User: My target is a bacterial DUF86 domain-containing protein, and my binder is an antibody Fv.

Target: MDWPLIEQKLESLRRSIFRVKEKCPETAAGLAADYDAQDILSLNLTRAVQMCVDIGAHLVSDSKFPPPGTMGKTFDILCDVGIISADLAGRMKKAVGFRNIAVHNYESINWAIVFAIATTHIRDFEEFARAVSRLSDTH

Starting Fv: VH: QVQLVQSGAEVKKPGASVKVSCKASGYDLDFLLIHWVRQAPGQGLEWMGRILMKYGIIKYAPRLQDRVTMTRDTSTSTVYMELSSLRSEDTAVYYCARIPYSEPFAYWGQGTTVTVSS VL: DVVMTQSPLSLPVTLGQPASISCKSSQSLLAGDGNNALHWFQQRPGQSPRRLIYKASNRGSGVPDRFSGSGSGTDFTLKISRVEAEDVGVYYCMQVFQDPATFGQGTRLEIK

Predicted structure:
């Protein structure tokens, strides 16, 4: 297990979370009208999801990421081994759905949903980071 | 597939301690999350806690947390549950189990009978 | 703690007839992905428990298709379409939504 690598990824995740909070407009309508905020939020939310997947894959496998097309399976494994709750695993899997739309189908993005992720569901990324930090602290 | 084998039956006096072992064999043993569950005679199942083999992450049932200690030995793929200050109410069969949330396979040890009597 | 309440606690059934067991939780077990964090176990006389159903509706490995689970949120049901002699035992629901994990009181299934 490469704990320094985990800490580096946690730092990157925290930076992405901070950037989203810093640049999120006050309303969903404000986000829908602000192309700069749209770019900043979509990039940093996508990076946050990717960091969580990468951290999870590293925690449960020394050699490989989850099978192709199954980023969400990483969170199921983390739940099965008791690192995260079933509820958090489910919420993180939904965040993978957003990341896939943002990467592959940007014009289909619903900015009201992005606003909800950036304001309400940003806590899911924070909860994940805390779970990993507690694990790192005991090792 | 995974197999869980527990230590043998124990007879103890009130106030003593008991330590039950659960040895895992099979594949992918590092990421075993092992639950401890007990069953008093004629009664239902009571969750005692869980321990992750690889990282030693433990959660105890709040009702038992002052008396139960869980440990593991990764070199032998064995987890231990120790219950101290035994009472007659602790007479039960003690099980270790692997109960994954998202996978179809679950495994239980054979159970360890602990009898607490004077 | 999440309280799990089973009914009935005793279930006499005629061989070959259906059986149904209810499990109710004191709070929702619906996880963020739409799955329910609820398992069903069977314990035959003198044996360790065996998981029949995971996540409310998924049969475990090697579990006959006469067993099925349904329900969501707080209300869950285990059904046996045709009871066989080997089904005698005690059935438990277990929530794994939050720690501490908790079990229902058990339902004793007997052949009339």
């Amino acid at each position: 297990m490469d704990w320094p690598l985990i800490e580096q990824k946690l730092e990157s995740l925290r930076r992405s979370i901070f950037r989203v909070k810093e640049k999120c407009p006050e309303t969903a309508a404000g986000l829908a009208a602000d192309y700069d905020a749209q770019d900043i939020l979509s990039l940093n939310l996508t990076r946050a999801v990717q960091m969580c997947v990468d951290i999870g894959a590293h925690l449960v496998s020394d050699s490989k990421f989850p099978p192709p097309g199954t980023m969400g399976k990483t969170f199921d494994i983390l739940c099965d081994v008791g690192i995260i709750s079933a509820d958090l695993a489910g919420r993180m899997k939904k965040a993978v759905g957003f990341r896939n739309i943002a990467v592959h189908n940007y014009e289909s993005i619903n900015w009201a949903i992005v606003f909800a992720i950036a304001t309400t569901h940003i806590r899911d990324f924070e909860e994940f980071a805390r779970a990993v930090s507690r694990l790192s602290d005991t090792h | 597939q995974v197999q869980l084998v527990q230590s043998g039956a124990e007879v103890k006096k009130p106030g003593a301690s008991v330590k039950v072992s659960c040895k895992a064999s099979g594949y992918d043993l590092d990421f075993l999350l092992i639950h401890w569950v007990r069953q008093a005679p004629g009664q239902g199942l009571e969750w005692m806690g869980r321990i992750l083999m690889k990282y030693g992450i433990i959660k105890y049932a709040p009702r038992l947390q002052d008396r139960v200690t869980m440990t593991r030995d990764t070199s032998t793929s064995t987890v231990y549950m120790e219950l101290s200050s035994l009472r007659s109410e602790d007479t039960a069969v003690y099980y270790c189990a692997r109960i994954p949330y998202s996978e179809p396979f679950a495994y239980w040890g054979q159970g360890t009978t602990v009898t607490v009597s004077s | 703690d999440v309280v799990m309440t089973q009914s009935p606690l005793s279930l006499p059934v005629t061989l070959g007839q259906p059986a149904s067991i209810s499990c109710k939780s004191s709070q929702s077990l619906l996880a963020g992905d739409g799955n329910n964090a609820l398992h069903w176990f069977q314990q035959r006389p003198g044996q360790s428990p065996r998981r029949l159903i995971y996540k409310a509706s998924n049969r475990g490995s090697g579990v006959p298709d006469r067993f099925s689970g349904s329900g969501s949120g707080t209300d869950f049901t285990l059904k046996i379409s045709r009871v066989e002699a080997e089904d005698v035992g005690v059935y438990y629901c277990m929530q794994v939504f939050q720690d501490p994990a908790t079990f229902g009181q058990g339902t004793r299934l007997e052949i009339k």

Where is the site?

Expert: It is mostly helical, mixing hydrophobic target residues such as W3, V81, I83 and L135 with charged ones such as D62, D80 and K93. All structures and outcomes here are computed, with no experimental measurement behind them. Binder residues are marked VH or VL, and numbering is sequential along each chain.

User: The first trial is VL Q98->Y, in CDR-L3, where the glutamine has no lasting target contact. What happens?

Expert: It gives a predicted loss, so the starting design remains the current lead. The tyrosine finds no stable partner either, leaving the loss unexplained.

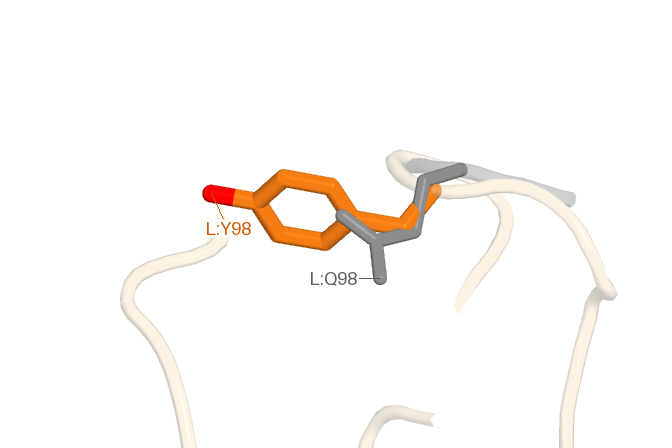
VL Q98->Y, with the old side chain gray and the new orange; target residues, blue in other close-ups, are too distant to appear. In every panel, a dashed line is a polar contact in that particular model; the description keeps to bonds found in a majority of the models.

User: What about VH L52->N with VL V96->N? The CDR-H2 leucine rests against target V81, while the CDR-L3 valine has no persistent contact.

Expert: The modelled interface improves, and both edits enter the current lead. VH N52 hydrogen-bonds to the backbone of target V81, and VL N96 grazes target A86. Nearby packing grows, though VL G32 loses its hydrogen bond to target D87. Satisfying a backbone polar group may help, but neither edit is tested alone.

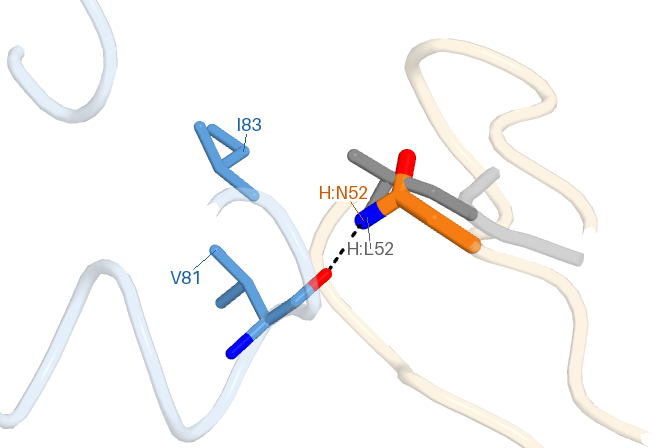
VH L52->N beside target V81 and I83.

User: Next come VH L33->E and VH Y101->M. The CDR-H1 leucine covers target D80, V81 and G82. The CDR-H3 tyrosine touches target C79 and A86, and its backbone bonds to D80.

Expert: The predicted loss is large, and the pair is dropped. No reliable pose emerges. Glutamate near target D80 might be repelled, but either edit could be responsible.

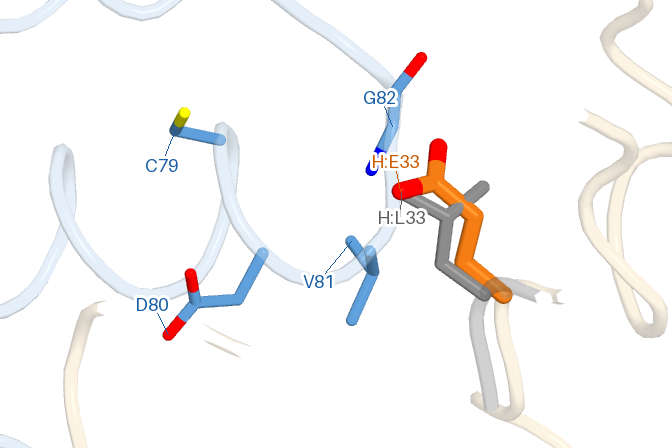
VH L33->E with target C79, D80, V81 and G82.

User: And VH I57->E? This CDR-H2 isoleucine lies against target I83 and L135.

Expert: The prediction hardly changes, so isoleucine stays. Glutamate still touches target L135 and forms a salt bridge with R134, while VL G32 gains backbone hydrogen bonds. These may offset the lost packing on target I83.

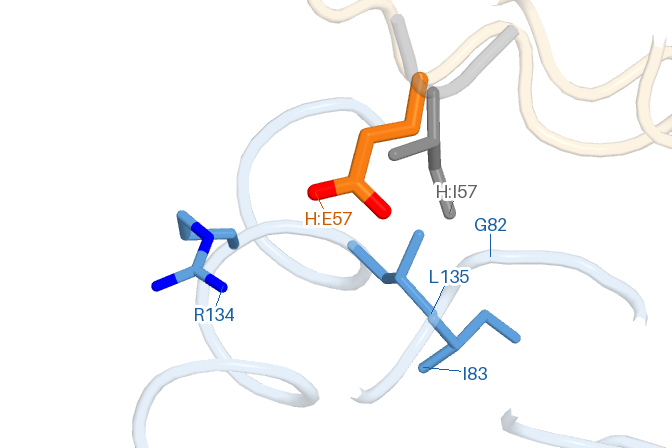
VH I57->E near target I83, R134 and L135.

User: VL A31, in CDR-L1, just brushes target A86 and G90. What does VL A31->L do?

Expert: It brings a predicted gain and joins the current lead. Leucine settles against target A86, probably giving better nonpolar coverage of that small residue, even though VH F31 and VH Y101 shed some contacts.

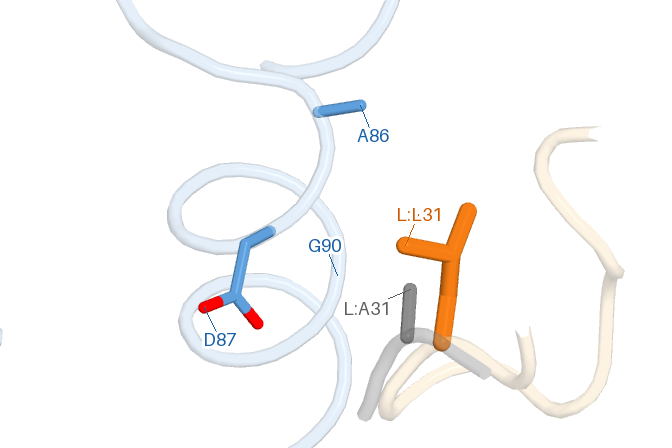
VL A31->L beside target A86, D87 and G90.

User: How about VH Y55->H? This CDR-H2 tyrosine sits among target W3, I83, L135 and H139.

Expert: The modelled interface deteriorates sharply. Histidine retains only target L135, suggesting that a smaller, more polar ring cannot fill this largely hydrophobic patch.

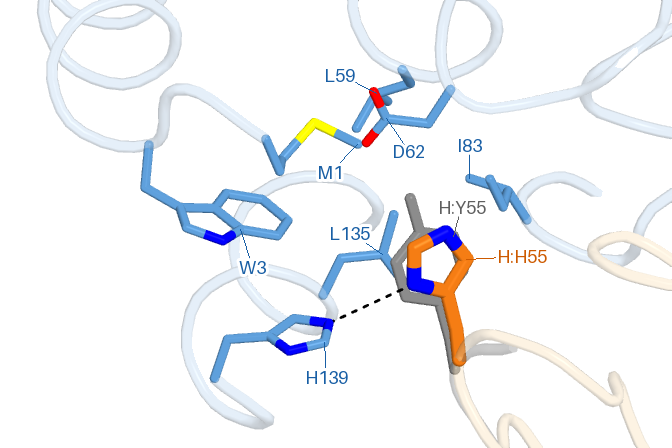
VH Y55->H among target W3, I83, L135 and H139.

User: VH P100, in CDR-H3, leans on target D80. What follows from VH P100->L?

Expert: A predicted loss. Leucine touches the same residue, so the contacts offer no explanation; proline's rigidity may support the loop's shape.

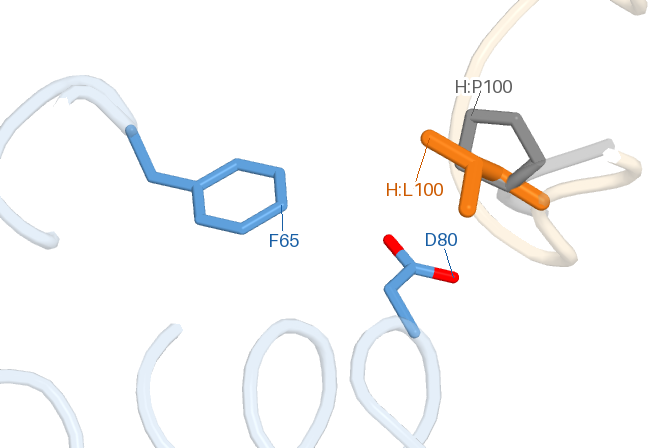
VH P100->L near target F65 and D80.

User: What about VH Y55->W, at the tyrosine contacting target W3, I83, L135 and H139?

Expert: It is predicted to be harmless, without earning a place in the current lead. Tryptophan trades target I83 for M1 and L59 and keeps the others. A large aromatic ring seems to be what matters here.

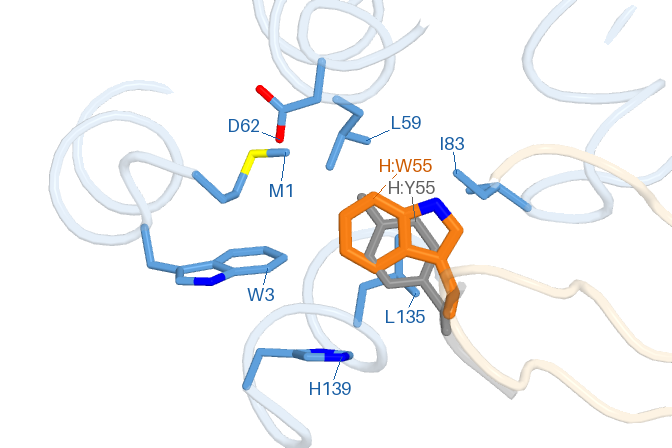
VH Y55->W among target M1, W3, L59, L135 and H139.

User: Consider VH D28->N with VH K54->E. The CDR-H1 aspartate touches target K64 and F65, and the CDR-H2 lysine forms a salt bridge with target D62.

Expert: Together they are predicted to be harmful. Asparagine keeps only target K64, and glutamate has no lasting partner. Both edits remove a charge complementary to the nearby target surface, a plausible cause, though their shares are unknown.

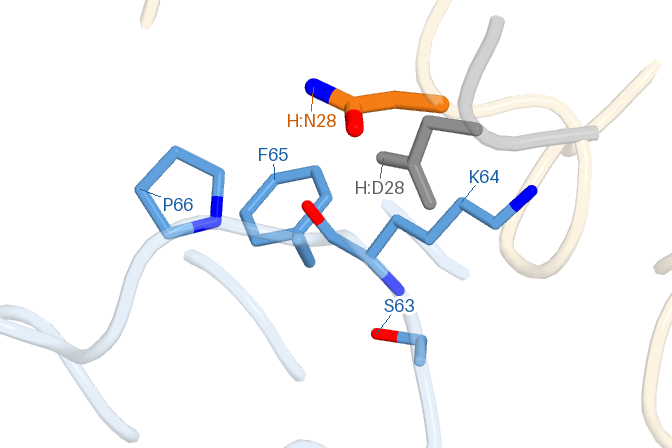
VH D28->N beside target S63, K64 and F65.

User: And VH Y101->K? In the current lead, the tyrosine's contact is a backbone hydrogen bond to target D80.

Expert: A large predicted loss results. Lysine keeps that bond and touches target C79 and A86, so the contacts do not account for it. Perhaps the ring supports CDR-H3, which would also fit the trial containing methionine here.

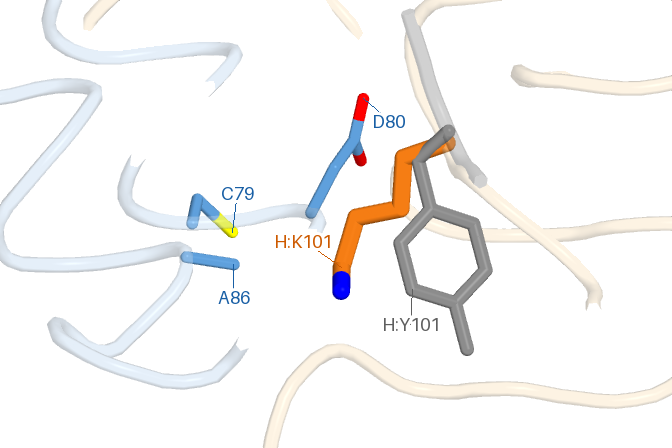
VH Y101->K with target C79, D80 and A86.

User: VL F97, in CDR-L3, rests on target D87. How does VL F97->L fare?

Expert: The modelled interface holds level, and phenylalanine stays. Leucine makes the same contact, so aromaticity appears dispensable.

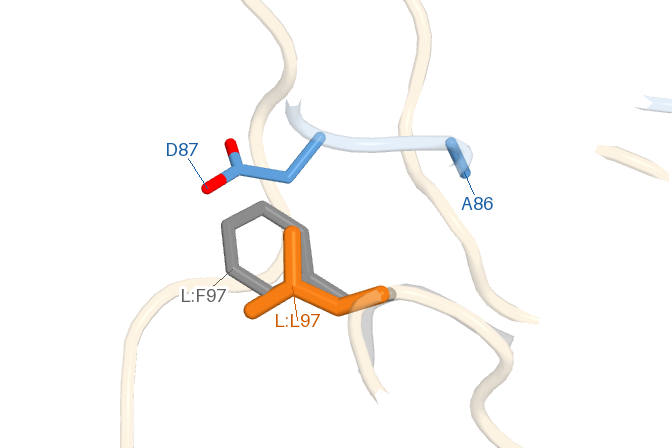
VL F97->L near target A86 and D87.

User: What of VL G32->P? This CDR-L1 glycine skims target G90, R91 and K94.

Expert: The modelled interface deteriorates. Proline presses against target G90 and R91, and VH D28 gains hydrogen bonds, but VL F97 leaves target D87. A stiffer backbone may shift how the Fv sits.

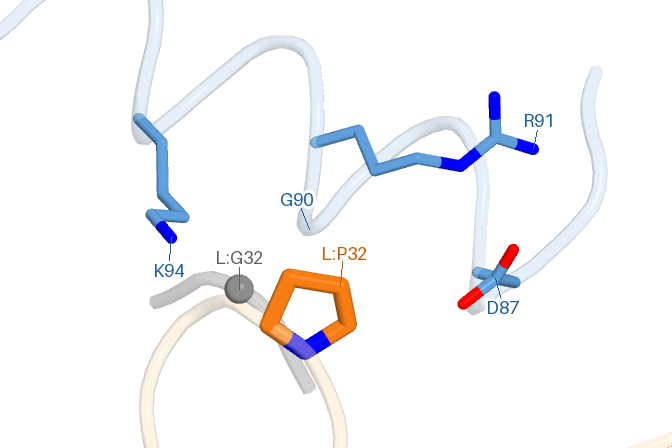
VL G32->P beside target D87, G90, R91 and K94.

User: Take VH F31->L with VL D33->Y. The CDR-H1 phenylalanine contacts target V60, S63, F65 and V81. The CDR-L1 aspartate salt-bridges target K93 but lies near the like-charged D76.

Expert: This pair gives a predicted loss. Leucine no longer reaches target F65. Tyrosine touches target K93 and K94 and bonds to the K93 backbone, but the salt bridge is gone. Either missing interaction could matter.

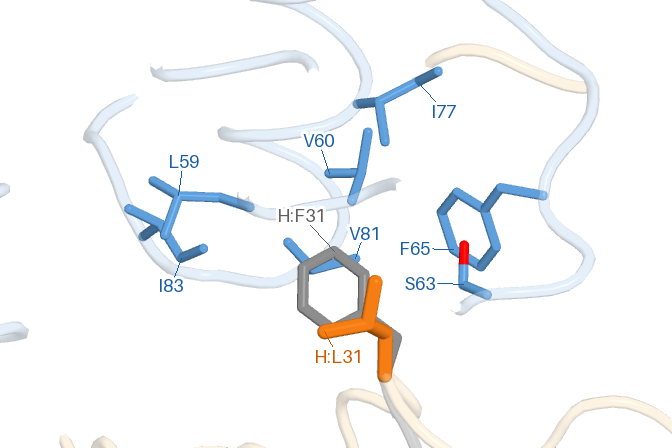
VH F31->L among target V60, S63, F65 and V81.

User: What about VH I57->T with VL L31->Y? The isoleucine meets target I83 and L135, and the leucine meets target A86.

Expert: They are predicted to be very harmful. Threonine keeps only target L135, while tyrosine covers target A86 and G90. Since VH I57->E gives up target I83 without net cost, the tyrosine's bulk is a suspect, but this trial cannot isolate it.

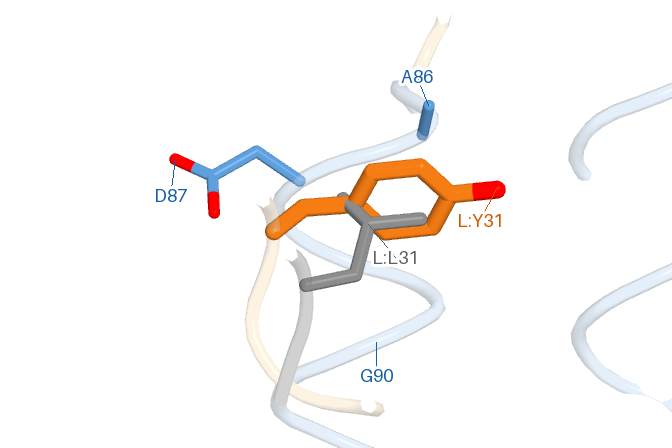
VL L31->Y beside target A86, D87 and G90.

User: VH E103, in CDR-H3, sits near target D80, another acid. What does VH E103->W do?

Expert: The outcome is a predicted loss. Tryptophan removes that charge pairing and touches target F65, so the contacts leave the cause unclear.

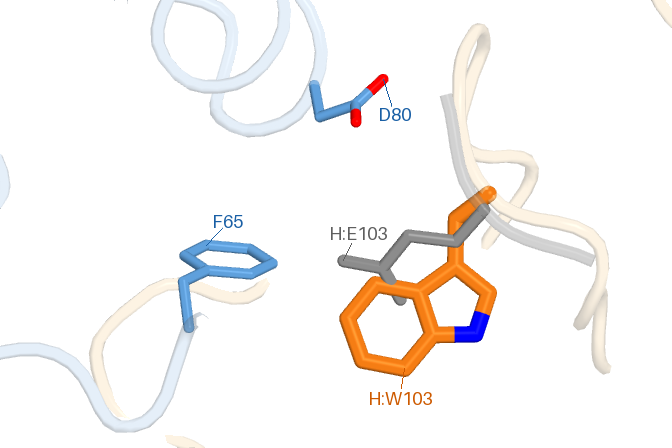
VH E103->W near target F65 and D80.

User: Which design is best overall?

Expert: The one carrying VH L52->N, VL V96->N and VL A31->L. It shows a large predicted gain over the start, with moderate confidence in its modelled interface.

Its sequence: VH: QVQLVQSGAEVKKPGASVKVSCKASGYDLDFLLIHWVRQAPGQGLEWMGRINMKYGIIKYAPRLQDRVTMTRDTSTSTVYMELSSLRSEDTAVYYCARIPYSEPFAYWGQGTTVTVSS VL: DVVMTQSPLSLPVTLGQPASISCKSSQSLLLGDGNNALHWFQQRPGQSPRRLIYKASNRGSGVPDRFSGSGSGTDFTLKISRVEAEDVGVYYCMQNFQDPATFGQGTRLEIK

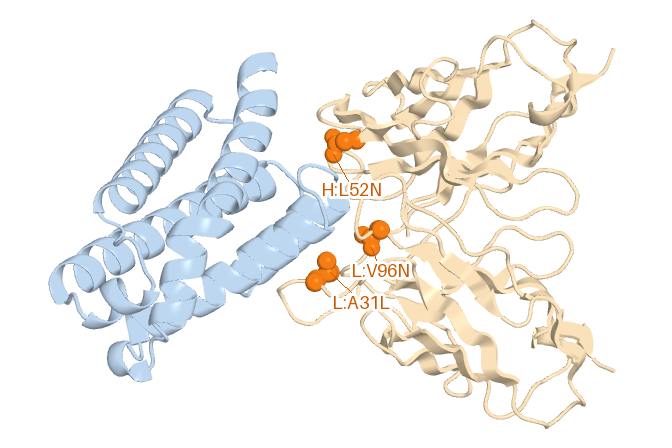
The final complex, with the target pale blue, the binder pale orange and the changed side chains as orange spheres.

User: What does this target want from a binder?

Expert: The predictions favor a large aromatic at VH 55 for the patch around target W3 and L135, and leucine at VL 31 against target A86. Around target D80, they favor keeping VH P100 and VH Y101, beside the hydrogen-bonding VH S102. Asparagine at VH 52, bonding to the target V81 backbone, is favored together with VL N96.

Paired edits suggest, less firmly, keeping hydrophobic VH F31 and VH L33, and the complementary charges of VH D28, VH K54 and VL D33. VH 57 tolerates glutamate, and VL 97 leucine.

The predictions argue against histidine at VH 55, lysine at VH 101, proline at VL 32, tryptophan at VH 103 and tyrosine at VL 98, and possibly against an acid at VH 33 or a bulky ring at VL 31.